The target was a bacterial DUF4911 domain-containing protein.

Target sequence: MSETTATDQLRPIFLKLPPDNIVQLKFTLESYEGLGILRTLDSDTGEVVILALEDTLADVESLLESIKGELGMRKIEAPESLEGDWLLMGM

Starting binder sequence: SRIKLIIKLFLVKFKDNPVLSNILKALASSDEDNVEDLLDEVFDDDDDIDDLDNVDFSKGGLKGVGEIYKSASDEDKEKFKELLKTMKDLLKD

Co-folded model of the target and the binder:
């Protein structure tokens, strides 16, 4: 079924939060096995990406919504600084 | 494990590249310690790959990875090097 191939898609979520809270976001995400991997894009500005899969996206977004106020985070568009990023190209 | 999740993410990202997909499948079937040893061998104190062509893949249970790598085009070899660097960077965060 063509719909099942959509579950095999990499789903990046770009976020900005206070830099001091990045470690807590990372540990919170990693406390749930298999949800996603955090990559820091700019530690000085607090720009990060969470790499999730289509199958985990809803759970990751629910987690993020539950903690976004505590960590002061918001979704952002993909930063222009990613144009040379081999993994994230085509976002 | 973070290594296994990263491999799964890469398999999804590169599903349309048969060489990278086969290498990733071989990595996924290996023990996490063998993959970690590979990363330690191909990187020194910086993030540059020193010499992937001289790595002995028959050590550490990665013979299938080595066989695929040796037969790969120069372009796919470069993509595999970028894949290893990206994996190391993700583990560092």
């Amino acid at each position: 079924m063509s719909e099942t191939t959509a579950t095999d898609q990499l789903r990046p979520i770009f976020l900005k939060l206070p830099p001091d809270n990045i470690v807590q976001l990372k540990f919170t995400l990693e406390s749930y096995e298999g949800l996603g991997i955090l990559r820091t894009l700019d530690s000085d500005t607090g720009e990060v990406v969470i790499l999730a899969l289509e199958d985990t996206l809803a759970d990751v977004e629910s987690l993020l919504e539950s903690i976004k106020g505590e960590l002061g985070m918001r979704k952002i568009e993909a930063p222009e600084s990613l144009e040379g990023d081999w993994l994230l190209m085509g976002m | 494990s973070r290594i296994k999740l990263i491999i799964k993410l890469f398999l999804v990202k590169f599903k349309d590249n048969p060489v990278l997909s086969n290498i990733l499948k071989a990595l996924a079937s290996s023990d996490e310690d063998n993959v970690e040893d590979l990363l330690d061998e191909v990187f020194d104190d910086d993030d540059d790959i020193d010499d992937l062509d001289n790595v002995d893949f028959s050590k550490g249970g990665l013979k299938g990875v080595g066989e695929i790598y040796k037969s790969a085009s120069d372009e796919d070899k470069e993509k595999f090097k970028e894949l290893l660097k990206t994996m190391k960077d993700l583990l560092k965060d």

All structures and effects described here were computed rather than measured, and may not reflect real binding.

The first step, Arg2Lys + Lys15Ala, gave a variant predicted to bind about as strongly as the starting binder. Lysine kept arginine's salt bridge to target Glu30, and also its closeness to the like-charged target Lys26. Binder Lys15, in a loop, had only grazed target Asp8, so alanine apparently gave up little. The parent sequence stayed unchanged.

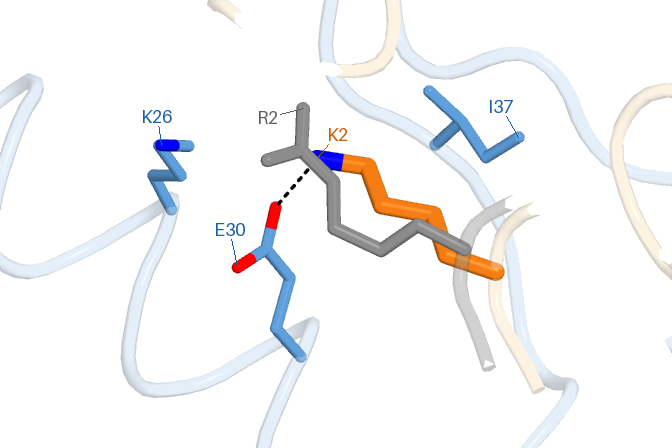
Arg2Lys, with the old side chain in gray, the new one in orange, and target Lys26, Glu30 and Ile37 in blue. Only one of the repeated predictions is pictured each time, with dashes for its possible hydrogen bonds; the text goes by what most predictions agree on, which may be fewer bonds.

Introduced into this binder, Tyr69Phe + Glu82Asn was predicted to be neutral and was not kept. Binder position 69, on helix 4, made no lasting contact with the target either way. On helix 5, asparagine lay against target Trp86 as glutamate had, suggesting that this contact needed no charge.

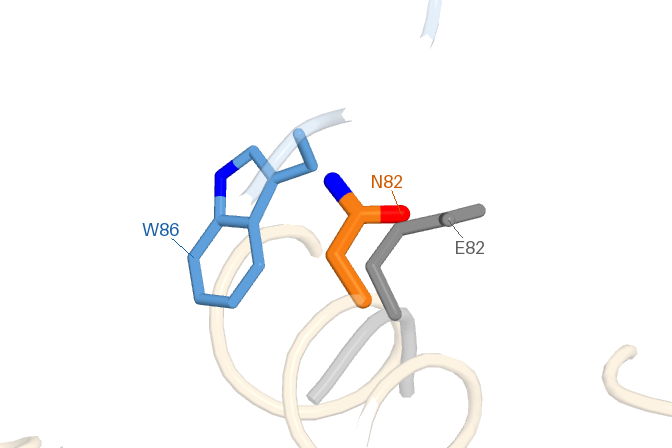
Glu82Asn beside target Trp86.

For Lys8Arg + Leu9Ile + Leu83Met + Asp93Gln, predicted affinity improved. On binder helix 1, Arg8 still rested on target Leu53 and added a salt bridge to target Asp55. Binder Ile9 kept only Leu53 of its hydrophobic target partners, Met83 loosened from target Trp86, and Gln93 retained a hydrogen bond to target Thr40 but not Lys26. The salt bridge may have helped, though no swap was isolated. Together they became the new parent sequence.

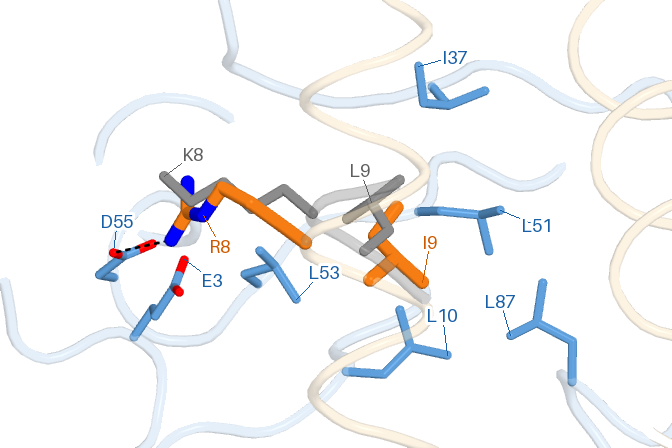
Leu9Ile and Lys8Arg with target Leu10, Ile37, Leu51, Leu53 and Asp55.

The Lys15Arg + Leu90Phe variant was predicted to bind less strongly and was dropped. Binder Arg15 gained a hydrogen bond to the backbone of target Asp8. Binder Phe90 stayed against target Ile37 and Arg39 but traded target Leu51 for Leu87, so the flat ring may have fitted this patch less well than leucine.

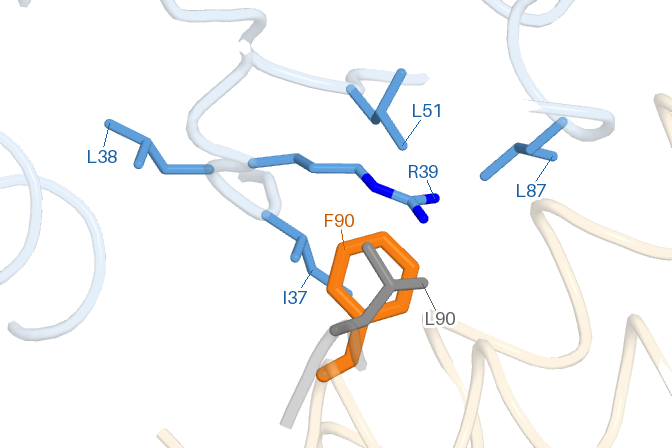
Leu90Phe among target Ile37, Arg39, Leu51 and Leu87.

Lys13Leu + Thr86Val was a predicted setback. Binder Lys13 had lain along target Trp86 and Leu87 and hydrogen-bonded to the latter's backbone, whereas leucine only touched Leu87. Valine preserved the packing of binder Thr86 but, lacking a hydroxyl, lost its hydrogen bond to target Trp86. This greasy-looking patch seemed to favor some polar partners too.

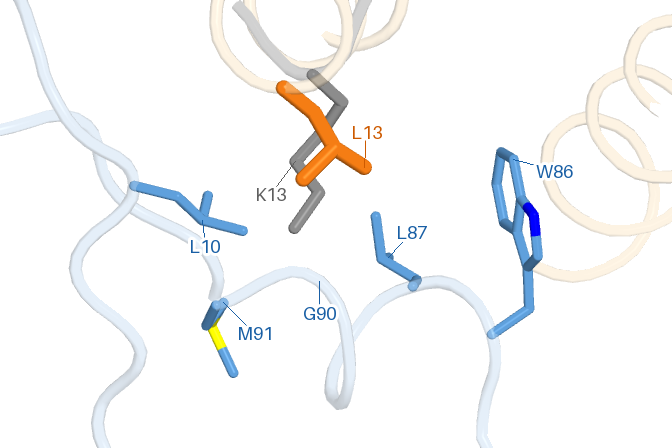
Lys13Leu near target Leu10, Trp86 and Leu87.

With Phe10Trp + Lys13Gly + Glu82His + Gln93Glu, modelled affinity declined. The binder shifted its pose, and the new residues merely brushed the target. Hydrogen bonds to the backbone of target Leu87 and Thr40 disappeared, as did much of the packing on target Trp86. New contacts with target Leu88 apparently did not compensate.

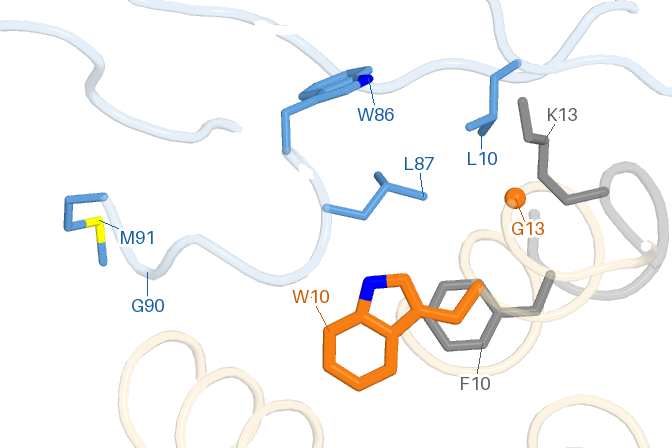
Lys13Gly and Phe10Trp near target Leu10, Trp86 and Leu87.

The Ser1Lys + Phe10Trp variant was expected to bind far less strongly. Binder residue 1 lost its backbone hydrogen bond to target Glu33. Binder Trp10 touched target Trp86 but not Leu87, where phenylalanine had reached both. The larger ring may have been awkward here, though these modest contact changes did not fully explain the size of the drop.

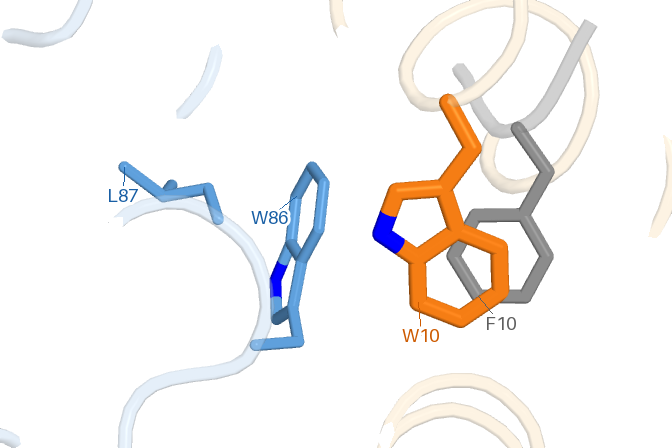
Phe10Trp beside target Trp86 and Leu87.

In the next step, Ser1Asp + Leu5Phe was predicted to be neutral. Binder Leu5 had covered target Gly34, Gly36 and Ile37, a stretch where glycines leave the backbone accessible. Phenylalanine spread further, onto target Leu35, Ala52 and Leu53, while binder Asp1 lost the hydrogen bond to target Glu33. Gain and loss may have cancelled, and neither swap was kept.

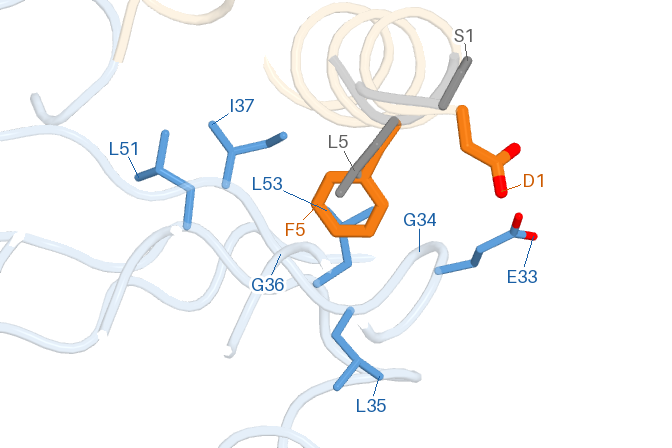
Leu5Phe and Ser1Asp along target Glu33 to Ile37, with Leu51 and Leu53.

For Ile9Phe + Val12Leu, predicted affinity fell sharply. Binder Phe9 reached beyond target Leu53 to Leu10, Ile37 and Leu51, and binder Leu12 also met target Leu53. However, binder Ser1 lost its hydrogen bond to target Glu33, and binder Leu90 left target Ile37. Extra bulk in the middle of the interface may have pried other parts loose.

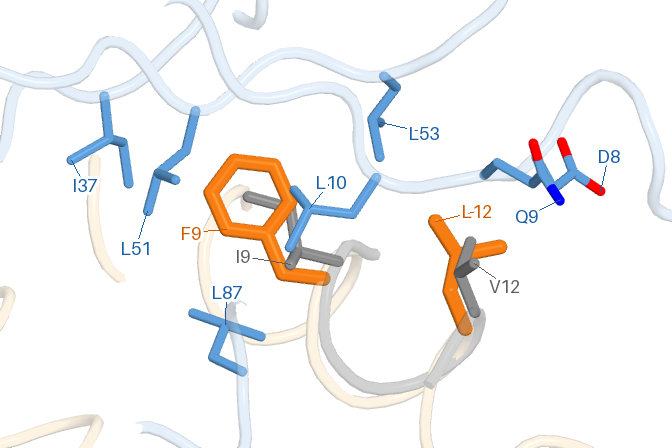
Ile9Phe and Val12Leu with target Asp8, Gln9, Leu10, Ile37, Leu51 and Leu53.

The Glu82Gln + Leu90Val variant was predicted to bind less strongly. Binder Gln82 settled against target Trp86, but the shorter Val90 kept only target Ile37, losing Arg39 and Leu51. Nearby, binder Thr86 came away from target Trp86. Alongside the phenylalanine result, this suggested that leucine's size and shape suited binder position 90.

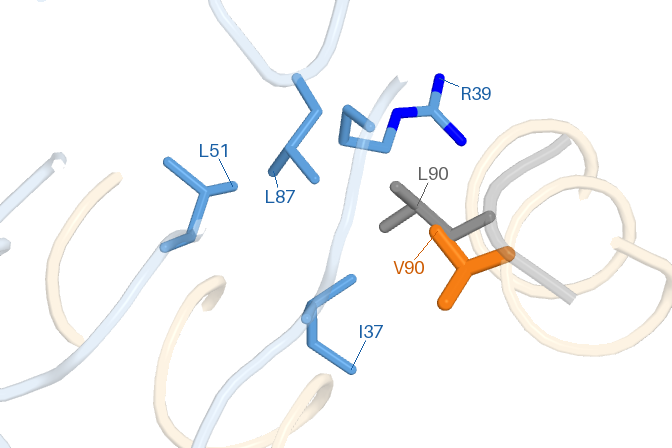
Leu90Val among target Ile37, Arg39, Leu51 and Leu87.

Introduced into the parent sequence, Arg2Lys + Lys79Asp was a predicted improvement and was carried forward. Binder Lys2 reproduced arginine's contacts, including the salt bridge to target Glu30. Binder Asp79 just reached target Trp86, where lysine had made no stable contact. Elsewhere, binder Ile9, Val12 and Leu20 gained packing on target Leu51, Leu53 and Trp86, respectively, although other contacts with that tryptophan were lost. The benefit may therefore have been indirect.

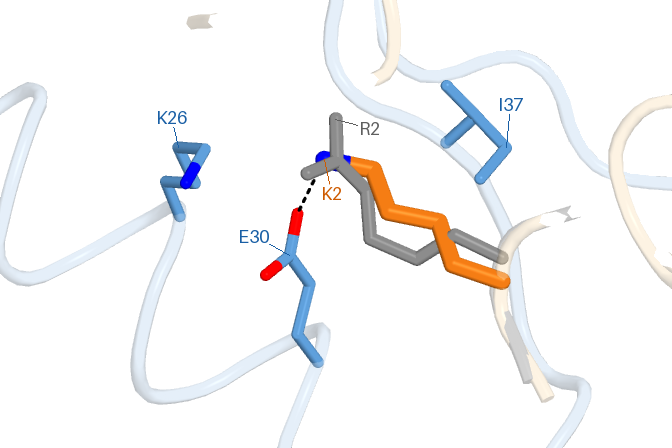
Arg2Lys near target Lys26, Glu30 and Ile37.

For Phe14Met + Glu82Asn, computed affinity improved, and both swaps joined the parent sequence. The new residues leaned on target Trp86, as the old ones had. Flexible methionine may have fitted the indole ring more comfortably, but the contacts did not explain the gain. Glu82Asn had appeared in a neutral pair earlier, though in a different background, so neither swap could take sole credit.

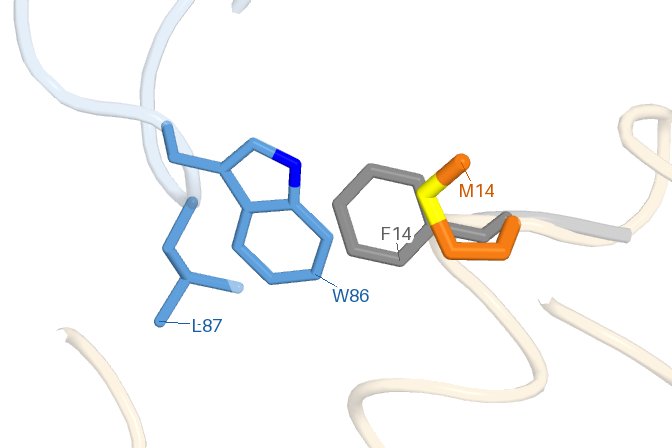
Phe14Met beside target Trp86 and Leu87.

The Ile9Tyr + Gln93Asp variant was expected to bind much less strongly. By now binder Ile9 touched target Leu10, Ile37, Leu51 and Leu53. Tyrosine kept these and added a hydrogen bond to the Leu51 backbone, but binder Leu90 again left target Ile37, hinting at crowding as with phenylalanine. Binder Asp93 also lost glutamine's hydrogen bonds to the backbone of target Leu38 and Thr40.

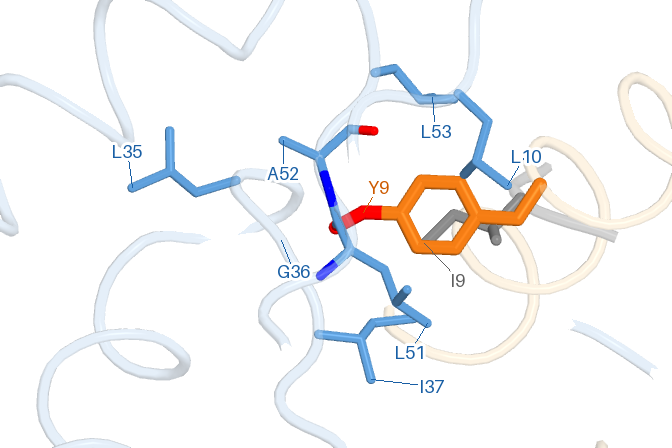
Ile9Tyr among target Leu10, Ile37, Leu51 and Leu53.

Leu5Gln + Ile6Val + Phe10Ile + Met83Phe was a large predicted setback. The variant could not be placed reliably on the target, so its contacts were unknown. In the parent sequence, Leu5 and Ile6 had covered the area around target Ile37, while Phe10 and Met83 had met target Trp86. Altering both hydrophobic patches at once may have been too much.

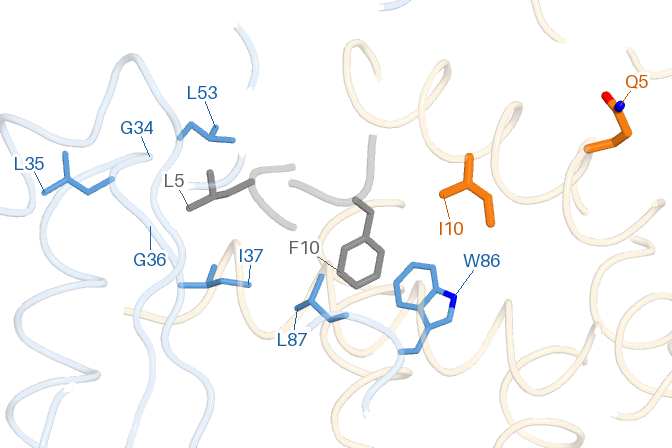
Leu5Gln and Phe10Ile laid onto the parent's pose, with target Gly34 to Ile37, Leu53, Trp86 and Leu87.

For Leu5Met + Val12Ala, expected affinity held steady, and the parent sequence was retained. Binder Met5 kept leucine's contacts and extended to target Leu53. The small Ala12 let go of target Asp8 and Leu53 while staying on Gln9 and Leu10, so one swap may have covered for the other.

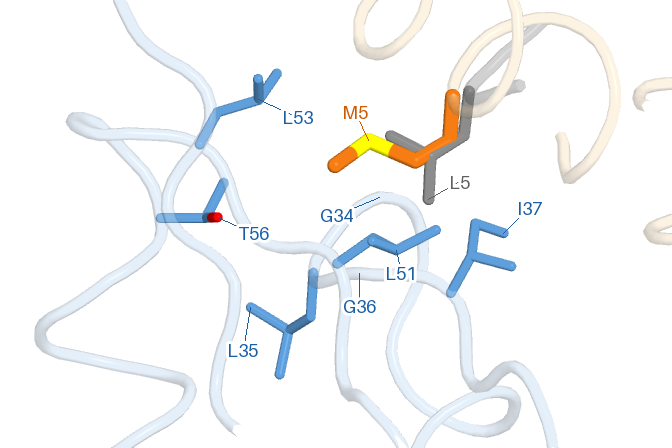
Leu5Met with target Gly34 to Ile37, Leu51 and Leu53.

The Leu5Val + Asn82Leu variant was predicted to bind about as strongly and was not adopted. Binder Val5 still covered target Gly34 and Gly36 but fell short of Ile37, and binder Leu82 took over asparagine's contact with target Trp86. Both positions appeared forgiving.

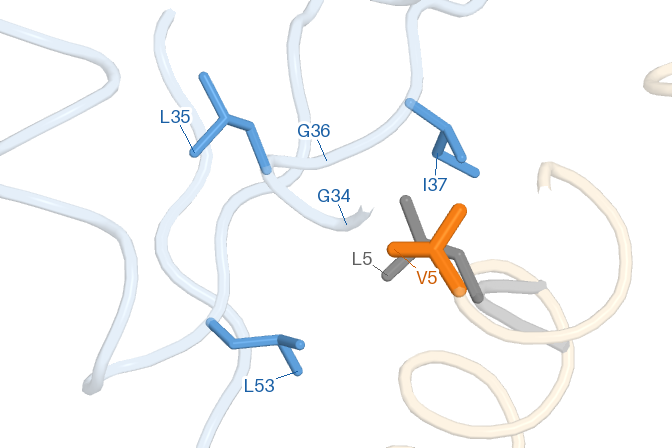
Leu5Val with target Gly34 to Ile37 and Leu53.

Ser1Gln + Thr86Ser was predicted to be a major setback. Binder Gln1 touched target Glu33 without the backbone hydrogen bond that serine had made. Binder Ser86, lacking threonine's methyl group, stayed on target Trp86 but lost Leu87. Either loss could have mattered, though neither clearly accounted for so large an effect.

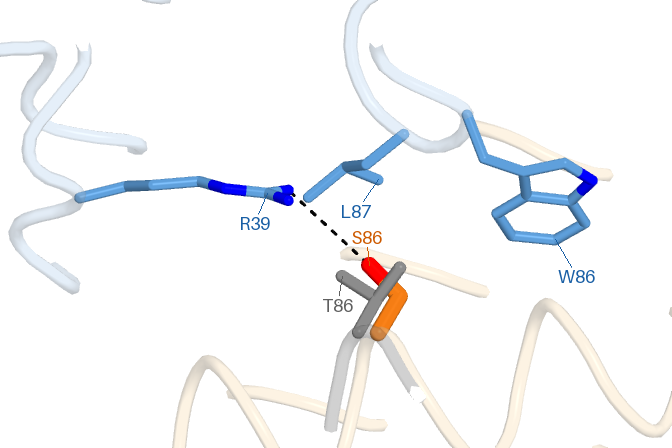
Thr86Ser near target Arg39, Trp86 and Leu87.

For Arg8Ser + Phe10Tyr, modelled affinity declined steeply. Binder Ser8 gave up the salt bridge to target Asp55 and most of the contact with target Leu53. Binder Tyr10 remained against target Trp86 and Leu87, but binder Thr86 lost touch with that leucine. The missing arginine was a plausible cause, although the added hydroxyl could not be ruled out.

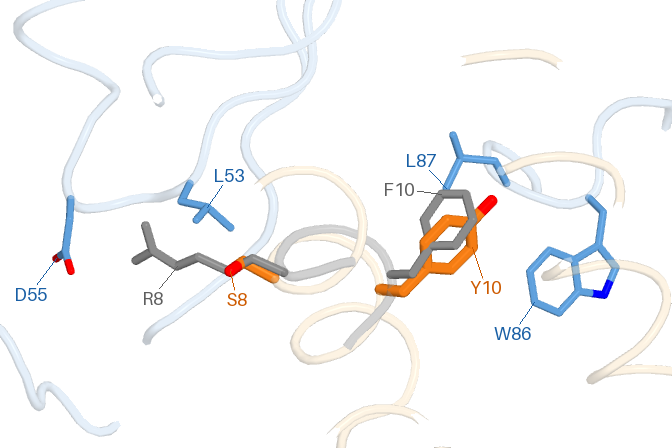
Phe10Tyr and Arg8Ser with target Leu53, Asp55, Trp86 and Leu87.

The best design overall carried Arg2Lys + Lys8Arg + Leu9Ile + Phe14Met + Lys79Asp + Glu82Asn + Leu83Met + Asp93Gln. It was predicted to bind far better than the starting binder, with a confidently modelled interface.

Final binder sequence: SKIKLIIRIFLVKMKDNPVLSNILKALASSDEDNVEDLLDEVFDDDDDIDDLDNVDFSKGGLKGVGEIYKSASDEDKEDFKNMLKTMKDLLKQ

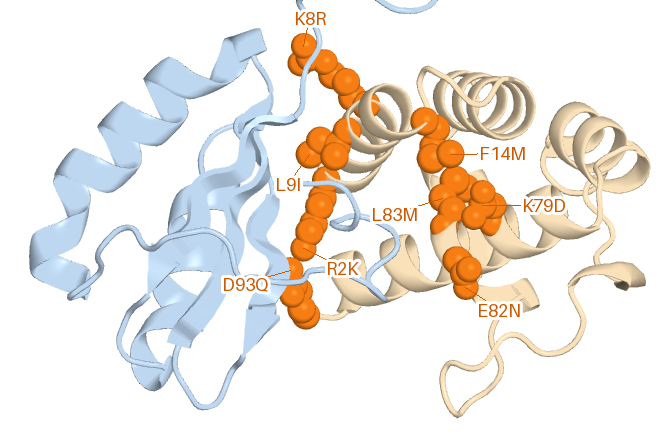
The final complex, with the target in pale blue, the binder in pale orange, and side chains that differ from the start as orange spheres.

The predictions favored a binder whose helices 1 and 5 covered the target's hydrophobic surface without overfilling it. That meant medium aliphatic side chains at binder positions 9 and 90, facing the region around target Ile37 and Leu51. Around target Trp86 and Leu87, the favored binder residues were an aromatic Phe10, a flexible Met14, and Lys13 and Thr86, which can both pack and hydrogen-bond. Polar anchors completed the interface: binder Arg8 for target Asp55, a positive residue at position 2 for target Glu30, Ser1 for target Glu33, and Gln93 for the backbone of target Leu38 and Thr40. Binder position 5 accepted several hydrophobic side chains, and position 82 accepted polar or nonpolar ones.

Because swaps always came in groups, these preferences remain inferences. The predictions went against variants with aromatic rings at binder positions 9 or 90, a shorter side chain at 90, any tested replacement of Phe10, Lys13 or Thr86, or serine in place of Arg8. They favored a close fit with the polar anchors intact over simply touching more of the target.